Reshaping a nanobody interface against an NTF2 family protein

A site that mixes aromatic rings with charged side chains poses a double problem: a binder has to cover the nonpolar surface while leaving the polar groups with partners or access to water. The target here, a nuclear transport factor 2 (NTF2) family protein from Ulvibacterium, presents such a mixture across its strands and helices. All structures and outcomes are computed, not measured, and each change in binding reflects how a predictive model rates that variant's interface.

Target sequence: MKNNNLVVFLYFLCTVGCTFCNAQDPDDKSLIETIITECYLEPLYLNGNLDKIKEGFHKEFTMYVLYKGEFYATSRAKWIENIKATRSRNLPQKNYSWQFKIIDHEGQTAVVKLCINEEGNLKYIDYLTLYKFQDGWKVITKQFSMF

Starting nanobody: EVQLLESGGGLVQAGDSLRLSCAASGRTSDIPSMGWFRQAPGKEREFVAAILWRSGRTYYADSVKGRFTISRDNAKNTVYLQMNSLKPEDTAIYYCAAEDPFSFGSGGSEDRYQYWGQGTQVTVSS

Backbone model:
């Protein structure tokens, strides 16, 4: 009697876990796209609310820059400071648009490729990595090319 | 923010030497390069020289190669432009400039030199 209950219980847990993962995959792509749009693209390129960046980017987020053969790593806090400094220069507003080229996810891990256009011309190609935390998807790294 | 202050300009004769200085203050620890530009009356501002902060690698416009030398003093956050064998065509306002690497991917301008000094006049008489 105890062995039969244990076998049934373990079987239910395995089945429920597998079914649960399959049922949520389409929602994860939409959630990733929403987090990146609302917490990255709109704040940064549409002059939106910078507090949203802290909602979509993990505290340990790092942006990597390769420039003239020199490698830089920028924390989330320093990156936000740099965005504020850029805004304070009151440069002419430019028209930005973007396209999600790749949203690839597996389990709690994702990678995103973005094209970002400035005045209709390719300006950046972004590669973002994400984890799904208990409170949702967060960006943990950014690498990019400038054109 | 970064603030740049040029000094060392003046009036000299052709063949003379002059040394410009550019002191940087503020958030200077992450500047990837500093350099010099010049603007002669009625002309576009043009590149003269630059130095990469981490590697010390230098770059020069063809018109000044072999005559000008850019260098730095890390302890003073200062960049120097040693100008030898000066010619009347070197007459210009010389501007110190610094790159802002954090404008890359931060919504910044495509203009790589975001910080500029007010300039120092160099006049080379014939």
């Amino acid at each position: 009697m105890k062995n039969n209950n244990l076998v049934v219980f373990l079987y239910f847990l395995c089945t429920v876990g597998c079914t649960f993962c399959n049922a949520q995959d389409p929602d994860d792509k939409s959630l990733i796209e929403t987090i990146i749009t609302e917490c990255y693209l709109e704040p940064l390129y549409l002059n939106g609310n910078l507090d949203k960046i802290k909602e979509g980017f993990h505290k340990e987020f790092t942006m990597y820059v390769l420039y003239k053969g020199e490698f830089y790593a920028t924390s989330r806090a320093k990156w936000i400071e740099n965005i504020k400094a850029t805004r304070s220069r009151n440069l002419p507003q430019k028209n930005y648009s973007w396209q999600f080229k790749i949203i690839d996810h597996e389990g709690q891990t994702a990678v995103v490729k973005l094209c970002i256009n400035e005045e209709g011309n390719l300006k950046y190609i972004d590669y973002l990595t994400l984890y799904k935390f208990q409170d949702g998807w967060k960006v943990i790294t950014k690498q990019f090319s400038m054109f | 923010e970064v603030q740049l202050l040029e000094s060392g300009g003046g009036l000299v004769q052709a063949g003379d030497s002059l040394r410009l200085s550019c002191a940087a203050s503020g958030r200077t620890s992450d500047i990837p390069s500093m350099g010099w530009f010049r603007q002669a009356p009625g002309k576009e501002r043009e590149f003269v020289a630059a130095i990469l902060w981490r590697s010390g690698r230098t770059y020069y416009a063809d018109s000044v190669k072999g005559r000008f030398t850019i260098s730095r003093d890390n302890a003073k956050n200062t960049v120097y432009l040693q100008m030898n064998s000066l010619k009347p065509e070197d007459t210009a306002i010389y501007y110190c400039a610094a790159e802002d690497p954090f404008s890359f991917g931060s919504g910044g301008s495509e203009d790589r030199y975001q910080y500029w000094g007010q300039g120092t006049q160099v006049t080379v008489s014939s």

Numbering runs sequentially along each chain, without an antibody scheme. At the start, the binder's CDR1 loop meets target Tyr67, Lys78 and Asn82, its CDR2 lies along target Lys68 to Tyr72, and its long CDR3 reaches target Trp79, Lys142 and Phe144. Each candidate is made from, and compared with, the best design so far, called the template.

P32A+F102M+G105A+S106Y: essentially no change in predicted binding. Binder Ala32 adds contact with target Tyr72, while Met102 leaves target Lys78 and Asn82 for Val65 and Tyr72. Binder Ala105 gains packing against target Met63 and Phe144, and Tyr106 against target Leu44, Ile83 and Thr86, but both positions lose hydrogen bonds to target Trp79. Gains and losses may cancel, and the starting design remains the template.

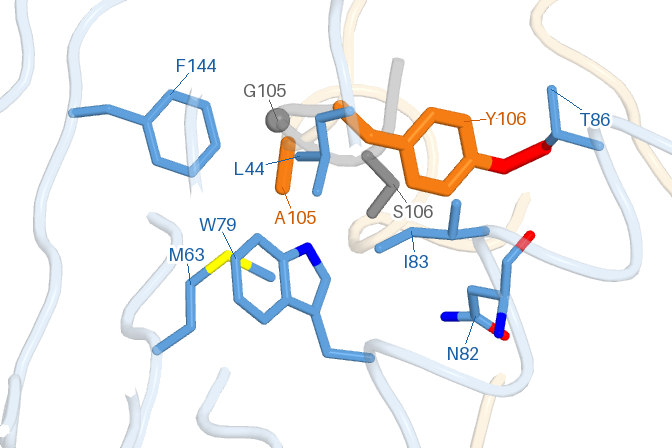
S106Y and G105A near target Met63, Trp79, Ile83 and Phe144, with old side chains gray, new ones orange and target residues blue. Dashes in these pictures mark polar contacts in a single prediction; the text counts only contacts that most of the models share.

In the P32A variant, recognition of the target is predicted to be better. The binder's proline touches target Tyr67, whereas alanine touches Tyr72 as well. Binder Pro101 also reaches target Tyr72, and Phe102 exchanges target Asn82 for the nonpolar Met63 and Val65. Removing the rigid ring may let both loops settle against the strands. This candidate becomes the template.

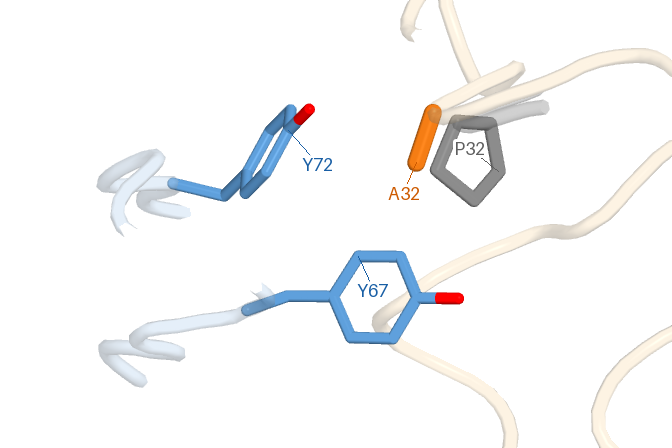
P32A beside target Tyr67 and Tyr72.

The F102W+S103D+G105Q+G108E variant is predicted to bind the target worse. Binder Gln105 gains hydrogen bonds to target Asp126 and Lys142, and Glu108 to target Gln93 and the Lys94 backbone, while Asp103 makes only glancing contact. Binder Trp102, however, loses the phenylalanine's hold on target Met63 and Val65. New polar bonds may not repay lost nonpolar packing, though no single substitution can be blamed.

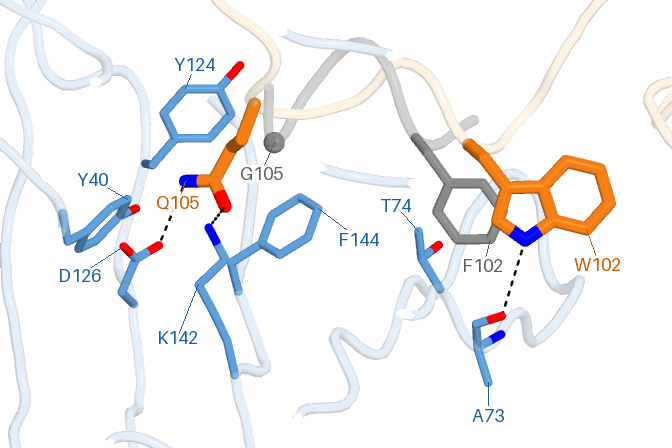
G105Q and F102W with target Ala73, Thr74, Asp126 and Lys142.

If L52A is made, binding to the target is expected to be poorer. In CDR2, binder Leu52 rests against target Lys68 and Glu70, whereas alanine only grazes Glu70. Even charged side chains have hydrocarbon stems to pack against, and a new salt bridge from binder Glu99 to target Lys68 apparently cannot replace that packing.

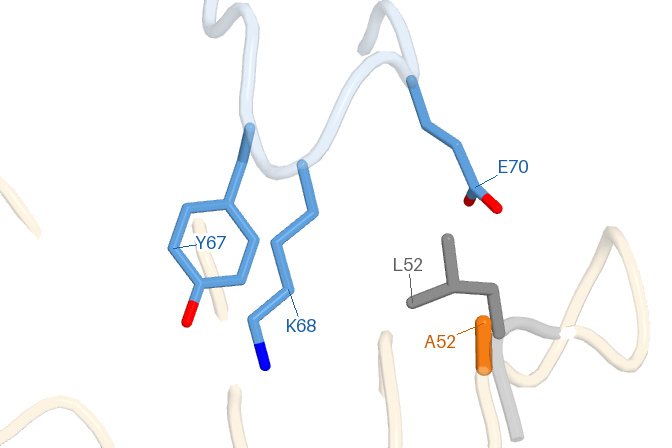
L52A beside target Tyr67, Lys68 and Glu70.

S33E+S103R+F104R+G105A: a far better binder, by prediction. Where binder Ser33 hardly reaches target Tyr67, glutamate lies against it, hydrogen-bonds to it and forms a salt bridge with target Lys68. Binder Arg103 brings a previously idle position to target Asn82, Ala85 and Thr86. Binder Arg104 keeps target Met146 but gives up Phe144, which the new methyl of binder Ala105 covers along with target Met63. The gain comes despite the arginines lying near positive target Arg89 and Lys123. Credit belongs to the group, and all four substitutions enter the template.

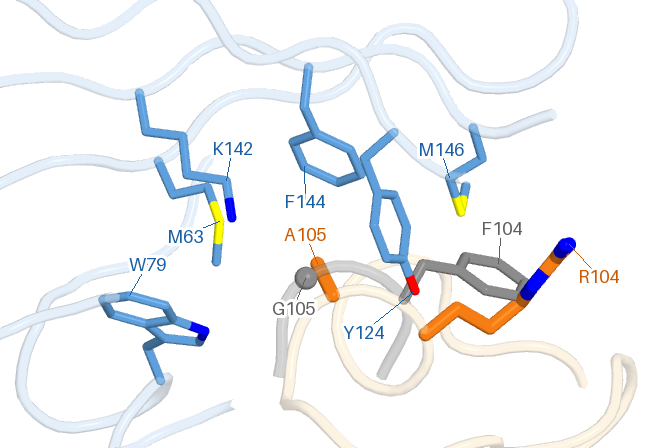
G105A and F104R with target Met63, Trp79, Phe144 and Met146.

In the A32I+S55Y+S106R+G107D variant, modelled recognition of the target is far poorer. Every substitution enlarges a small binder residue, including Ala32 against target Tyr67 and Tyr72, Ser55 at target Glu70, and Ser106 against target Asn82 and Ile83. Crowding is plausible, but the candidate cannot be placed reliably on the target, so its contacts are unknown.

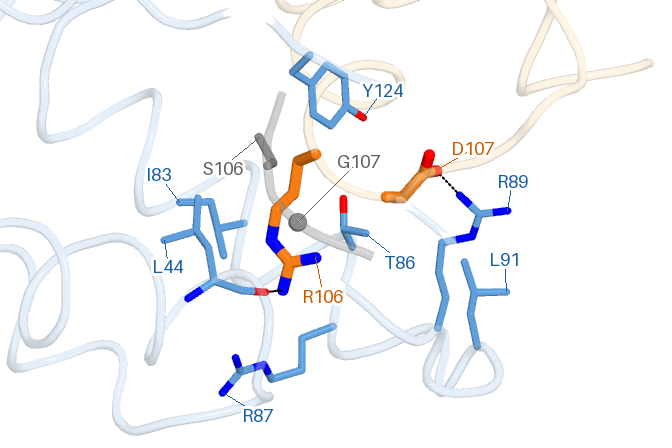
S106R and G107D with target Leu44, Ile83, Thr86 and Arg89.

The R54F variant is expected to bind the target worse. Binder Arg54 lies along target Glu70 and Tyr72 and hydrogen-bonds to the backbone of target Phe71. Phenylalanine retains only the contact with Glu70. Its ring has no donor for an exposed backbone, which probably accounts for part of the loss.

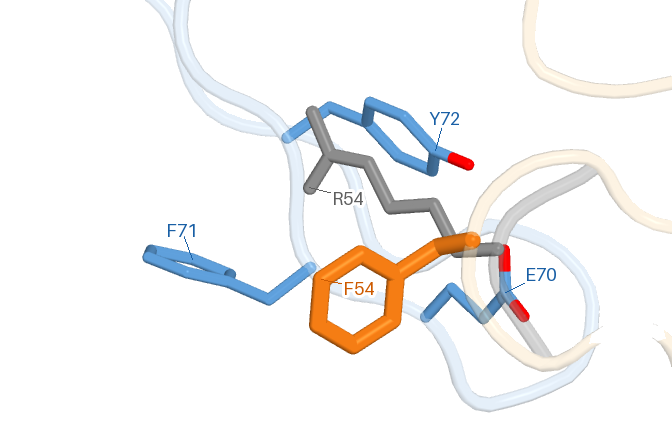
R54F beside target Glu70, Phe71 and Tyr72.

If G108W is made, binding to the target is predicted to be better. This CDR3 glycine offers a backbone hydrogen bond to target Tyr96, and tryptophan trades it for packing against target Thr86, Arg89 and Leu91. Binder Ser106 and Ser109 gain hydrogen bonds to target Trp79 and Lys94, respectively, although binder Glu110 loses its salt bridge to target Arg89. The broad ring seems to cover surface that glycine cannot, and it joins the template.

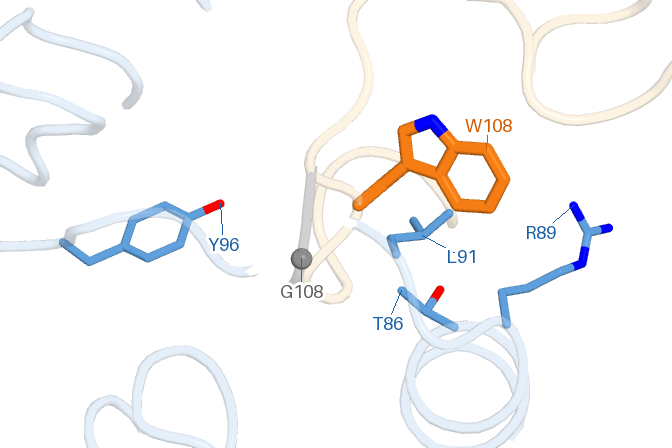
G108W with target Thr86, Arg89, Leu91 and Tyr96.

E33D+L52I+P101T+Y115F: a far worse binder in the prediction. In the template, binder Glu33, Leu52 and Pro101 together engage target Val65, Tyr67, Lys68 and Glu70, while Tyr115 is peripheral. Shortening an acid or moving a branch looks mild but may spoil a close fit. No dependable pose emerges to show the cause.

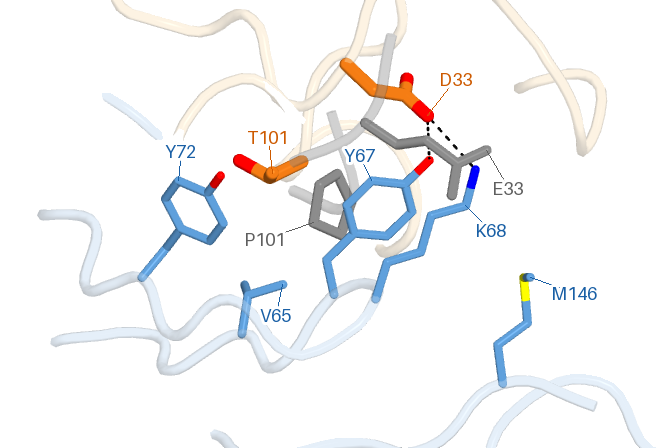
P101T and E33D near target Val65, Tyr67 and Lys68.

In the D30Y+G107Y+E110D+Y115H variant, computed recognition of the target is much poorer. Binder Tyr30 adds packing against target Thr74 and Lys78, Tyr107 reaches target Leu91, and His115 makes no lasting contact. Binder Asp110 pairs with target Lys123 but approaches the like charge of Glu118, and binder Arg103 loses contacts with target Ala85 and Thr86. That repulsion and the loosened grip on the helix may outweigh the added rings.

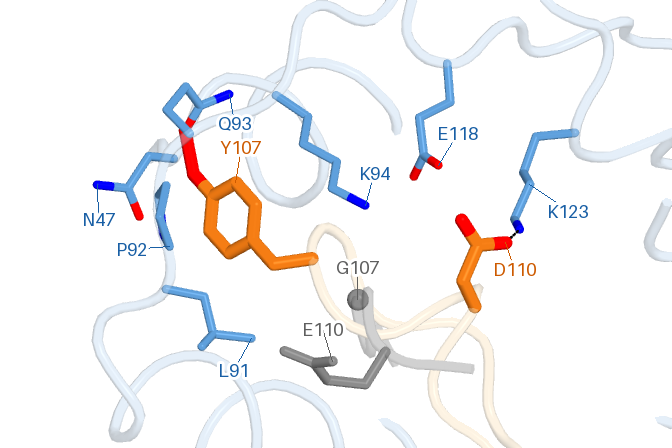
G107Y and E110D near target Leu91, Glu118 and Lys123, with the old binder laid onto the new pose.

The S55V variant is predicted to bind the target far worse. Binder Ser55 hydrogen-bonds to target Glu70 through both side chain and backbone, whereas valine merely leans against it. Binder Leu52 loses touch with that glutamate too. Replacing a carboxylate's hydrogen-bond partner with hydrocarbon is a likely source of the penalty.

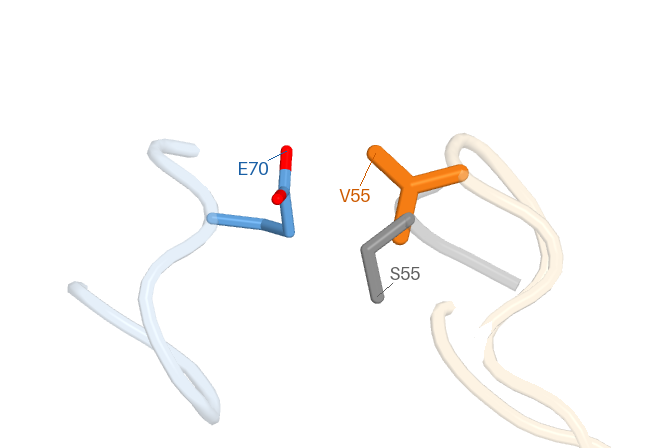
S55V beside target Glu70.

If D111S is made, modelled binding to the target is poorer. Binder Asp111 forms a salt bridge with target Lys123 while sitting near negative Glu118. Serine engages neither, and binder Ser106 and Ser109 lose their hydrogen bonds to target Trp79 and Lys94. The bridge appears to be worth the nearby repulsion, perhaps because it steadies CDR3.

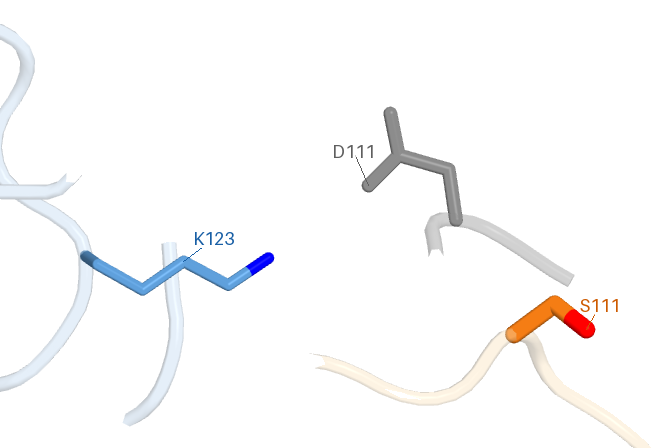
D111S near target Lys123.

F102W: a much worse binder, as computed. Binder Phe102 nestles among target Met63, Tyr64, Val65, Tyr72, Ala73, Thr74 and Phe144. Tryptophan, although larger, loses Tyr64 and Phe144. This isolates a substitution seen earlier in a group and suggests a pocket that fits the smaller ring closely.

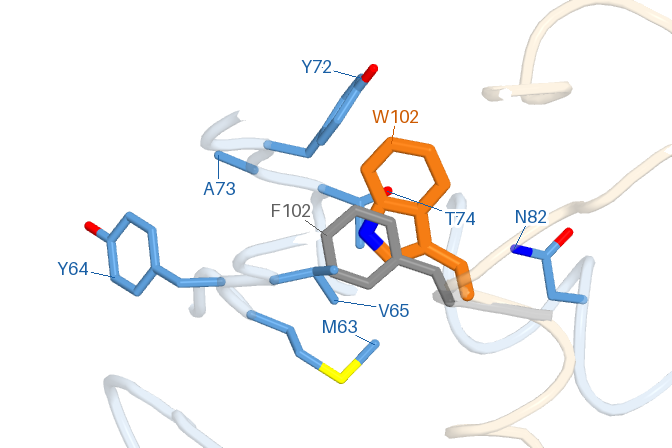
F102W among target Met63, Tyr64, Val65 and Tyr72.

In the R104L variant, recognition of the target is expected to be far poorer. Leucine preserves the binder's backbone hydrogen bond to target Tyr124 and its contact with Met146, and it removes a like charge near target Lys123, so the local contacts do not explain the result. Losses elsewhere may matter, including those between binder Phe102 and target Tyr64 and between binder Ser106 and target Trp79.

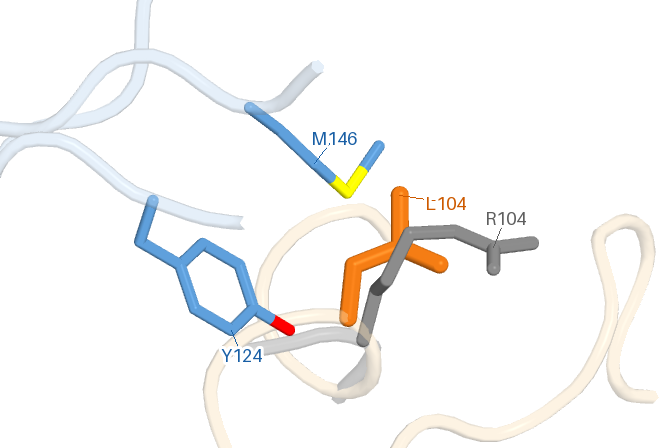
R104L beside target Tyr124 and Met146.

The D100I variant binds the target far worse in the prediction. Binder Asp100 only brushes target Asn82, and isoleucine makes fuller contact with it. The pose shifts, however, separating binder Arg103 from that asparagine and binder Phe102 from target Tyr64. A residue with little direct contact may still hold its loop in shape.

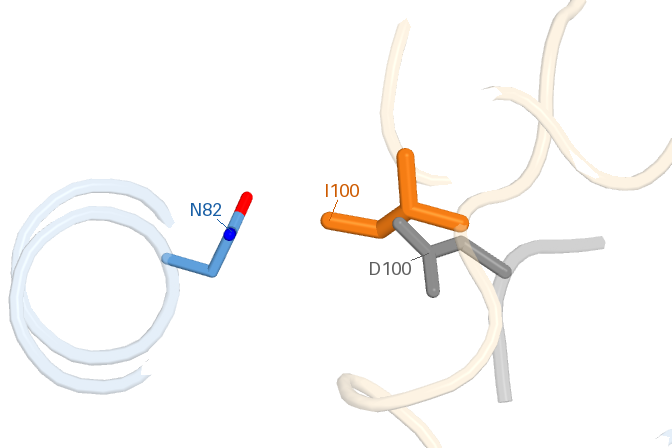
D100I beside target Asn82.

If R27L+Y59F+D100G+Y115R is made, binding to the target is expected to be much poorer. Binder Leu27 forfeits arginine's salt bridge with target Glu81, and Arg115 brings positive charge near target Arg89. Binder Phe59 and Gly100 make little or no contact, though glycine may loosen CDR3. Any of these could contribute.

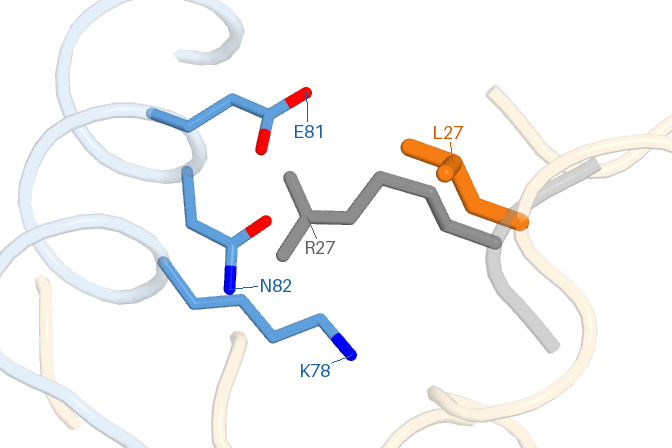
R27L near target Lys78, Glu81 and Asn82.

R103L: a worse predicted binder. Binder Arg103 lies across target Asn82 and Ala85 and hydrogen-bonds to the Ala85 backbone and to Thr86. Leucine keeps only the packing against Asn82, which suggests that arginine's polar tip matters along this helix.

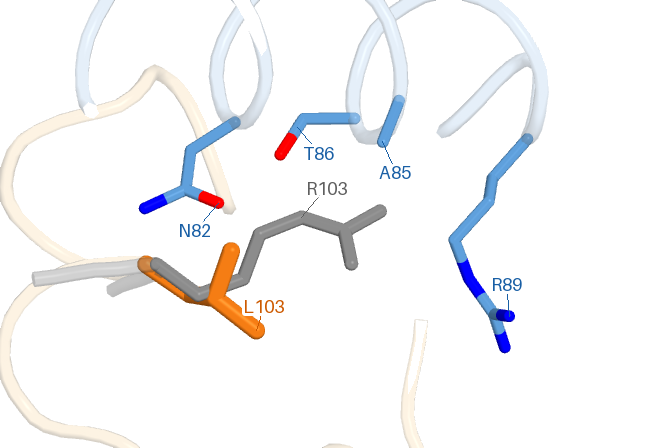
R103L with target Asn82, Ala85, Thr86 and Arg89.

In the R103K variant, predicted recognition of the target is far poorer. Lysine hydrogen-bonds to target Asn82 but loses Ala85 and Thr86. Binder Trp108 also parts from target Leu91, and binder Gln114 loses its backbone bond to target Arg89, which may be why lysine costs more than leucine. Arginine's reach and branched hydrogen-bonding group seem to count for more than its charge.

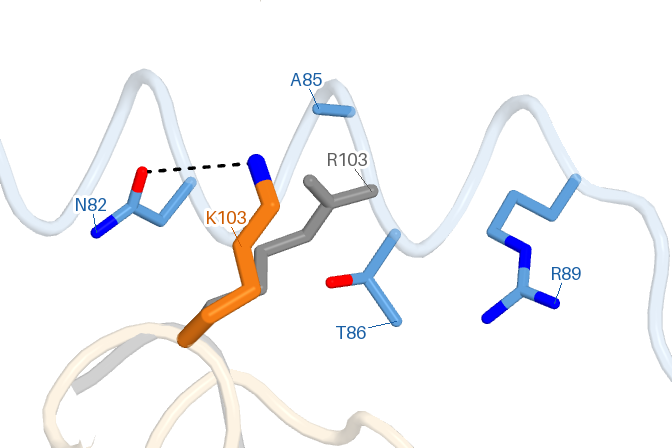
R103K with target Asn82, Ala85, Thr86 and Arg89.

The best design overall carries P32A+S33E+S103R+F104R+G105A+G108W. It is predicted to bind far better than the starting nanobody, and its interface is modelled with confidence.

Final sequence: EVQLLESGGGLVQAGDSLRLSCAASGRTSDIAEMGWFRQAPGKEREFVAAILWRSGRTYYADSVKGRFTISRDNAKNTVYLQMNSLKPEDTAIYYCAAEDPFRRASGWSEDRYQYWGQGTQVTVSS

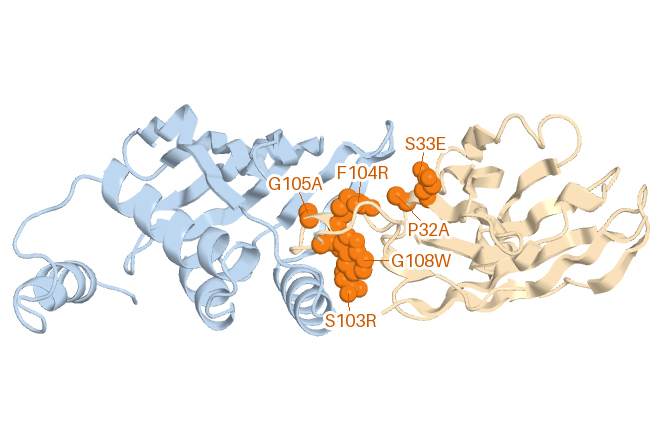
The whole final complex, with the target pale blue, the binder pale orange and side chains that differ from the start shown as orange spheres.

The predictions favor a binder whose CDR3 spans the target's strands and its neighboring helix. On the strands, they favor phenylalanine at binder position 102, among target Met63, Val65 and Tyr72. Toward the helix, they favor arginine at 103 for hydrogen bonds to target Ala85 and Thr86, and tryptophan at 108 over target Thr86, Arg89 and Leu91. Binder Asp111 supplies a partner for target Lys123, while Asp100 and Arg104 are preferred for reasons their own contacts leave unclear.

In the other loops, the predictions favor a small alanine at binder position 32 against target Tyr67 and Tyr72, with Leu52 for packing and Arg54 and Ser55 for hydrogen bonds around target Glu70. Binder Glu33 facing target Lys68 and, in CDR3, Ala105 against target Phe144 are supported only as part of a group. The changes to avoid are a larger ring at 102, a truncated side chain at 52, hydrocarbon in place of hydrogen-bond donors, and lysine as a stand-in for Arg103.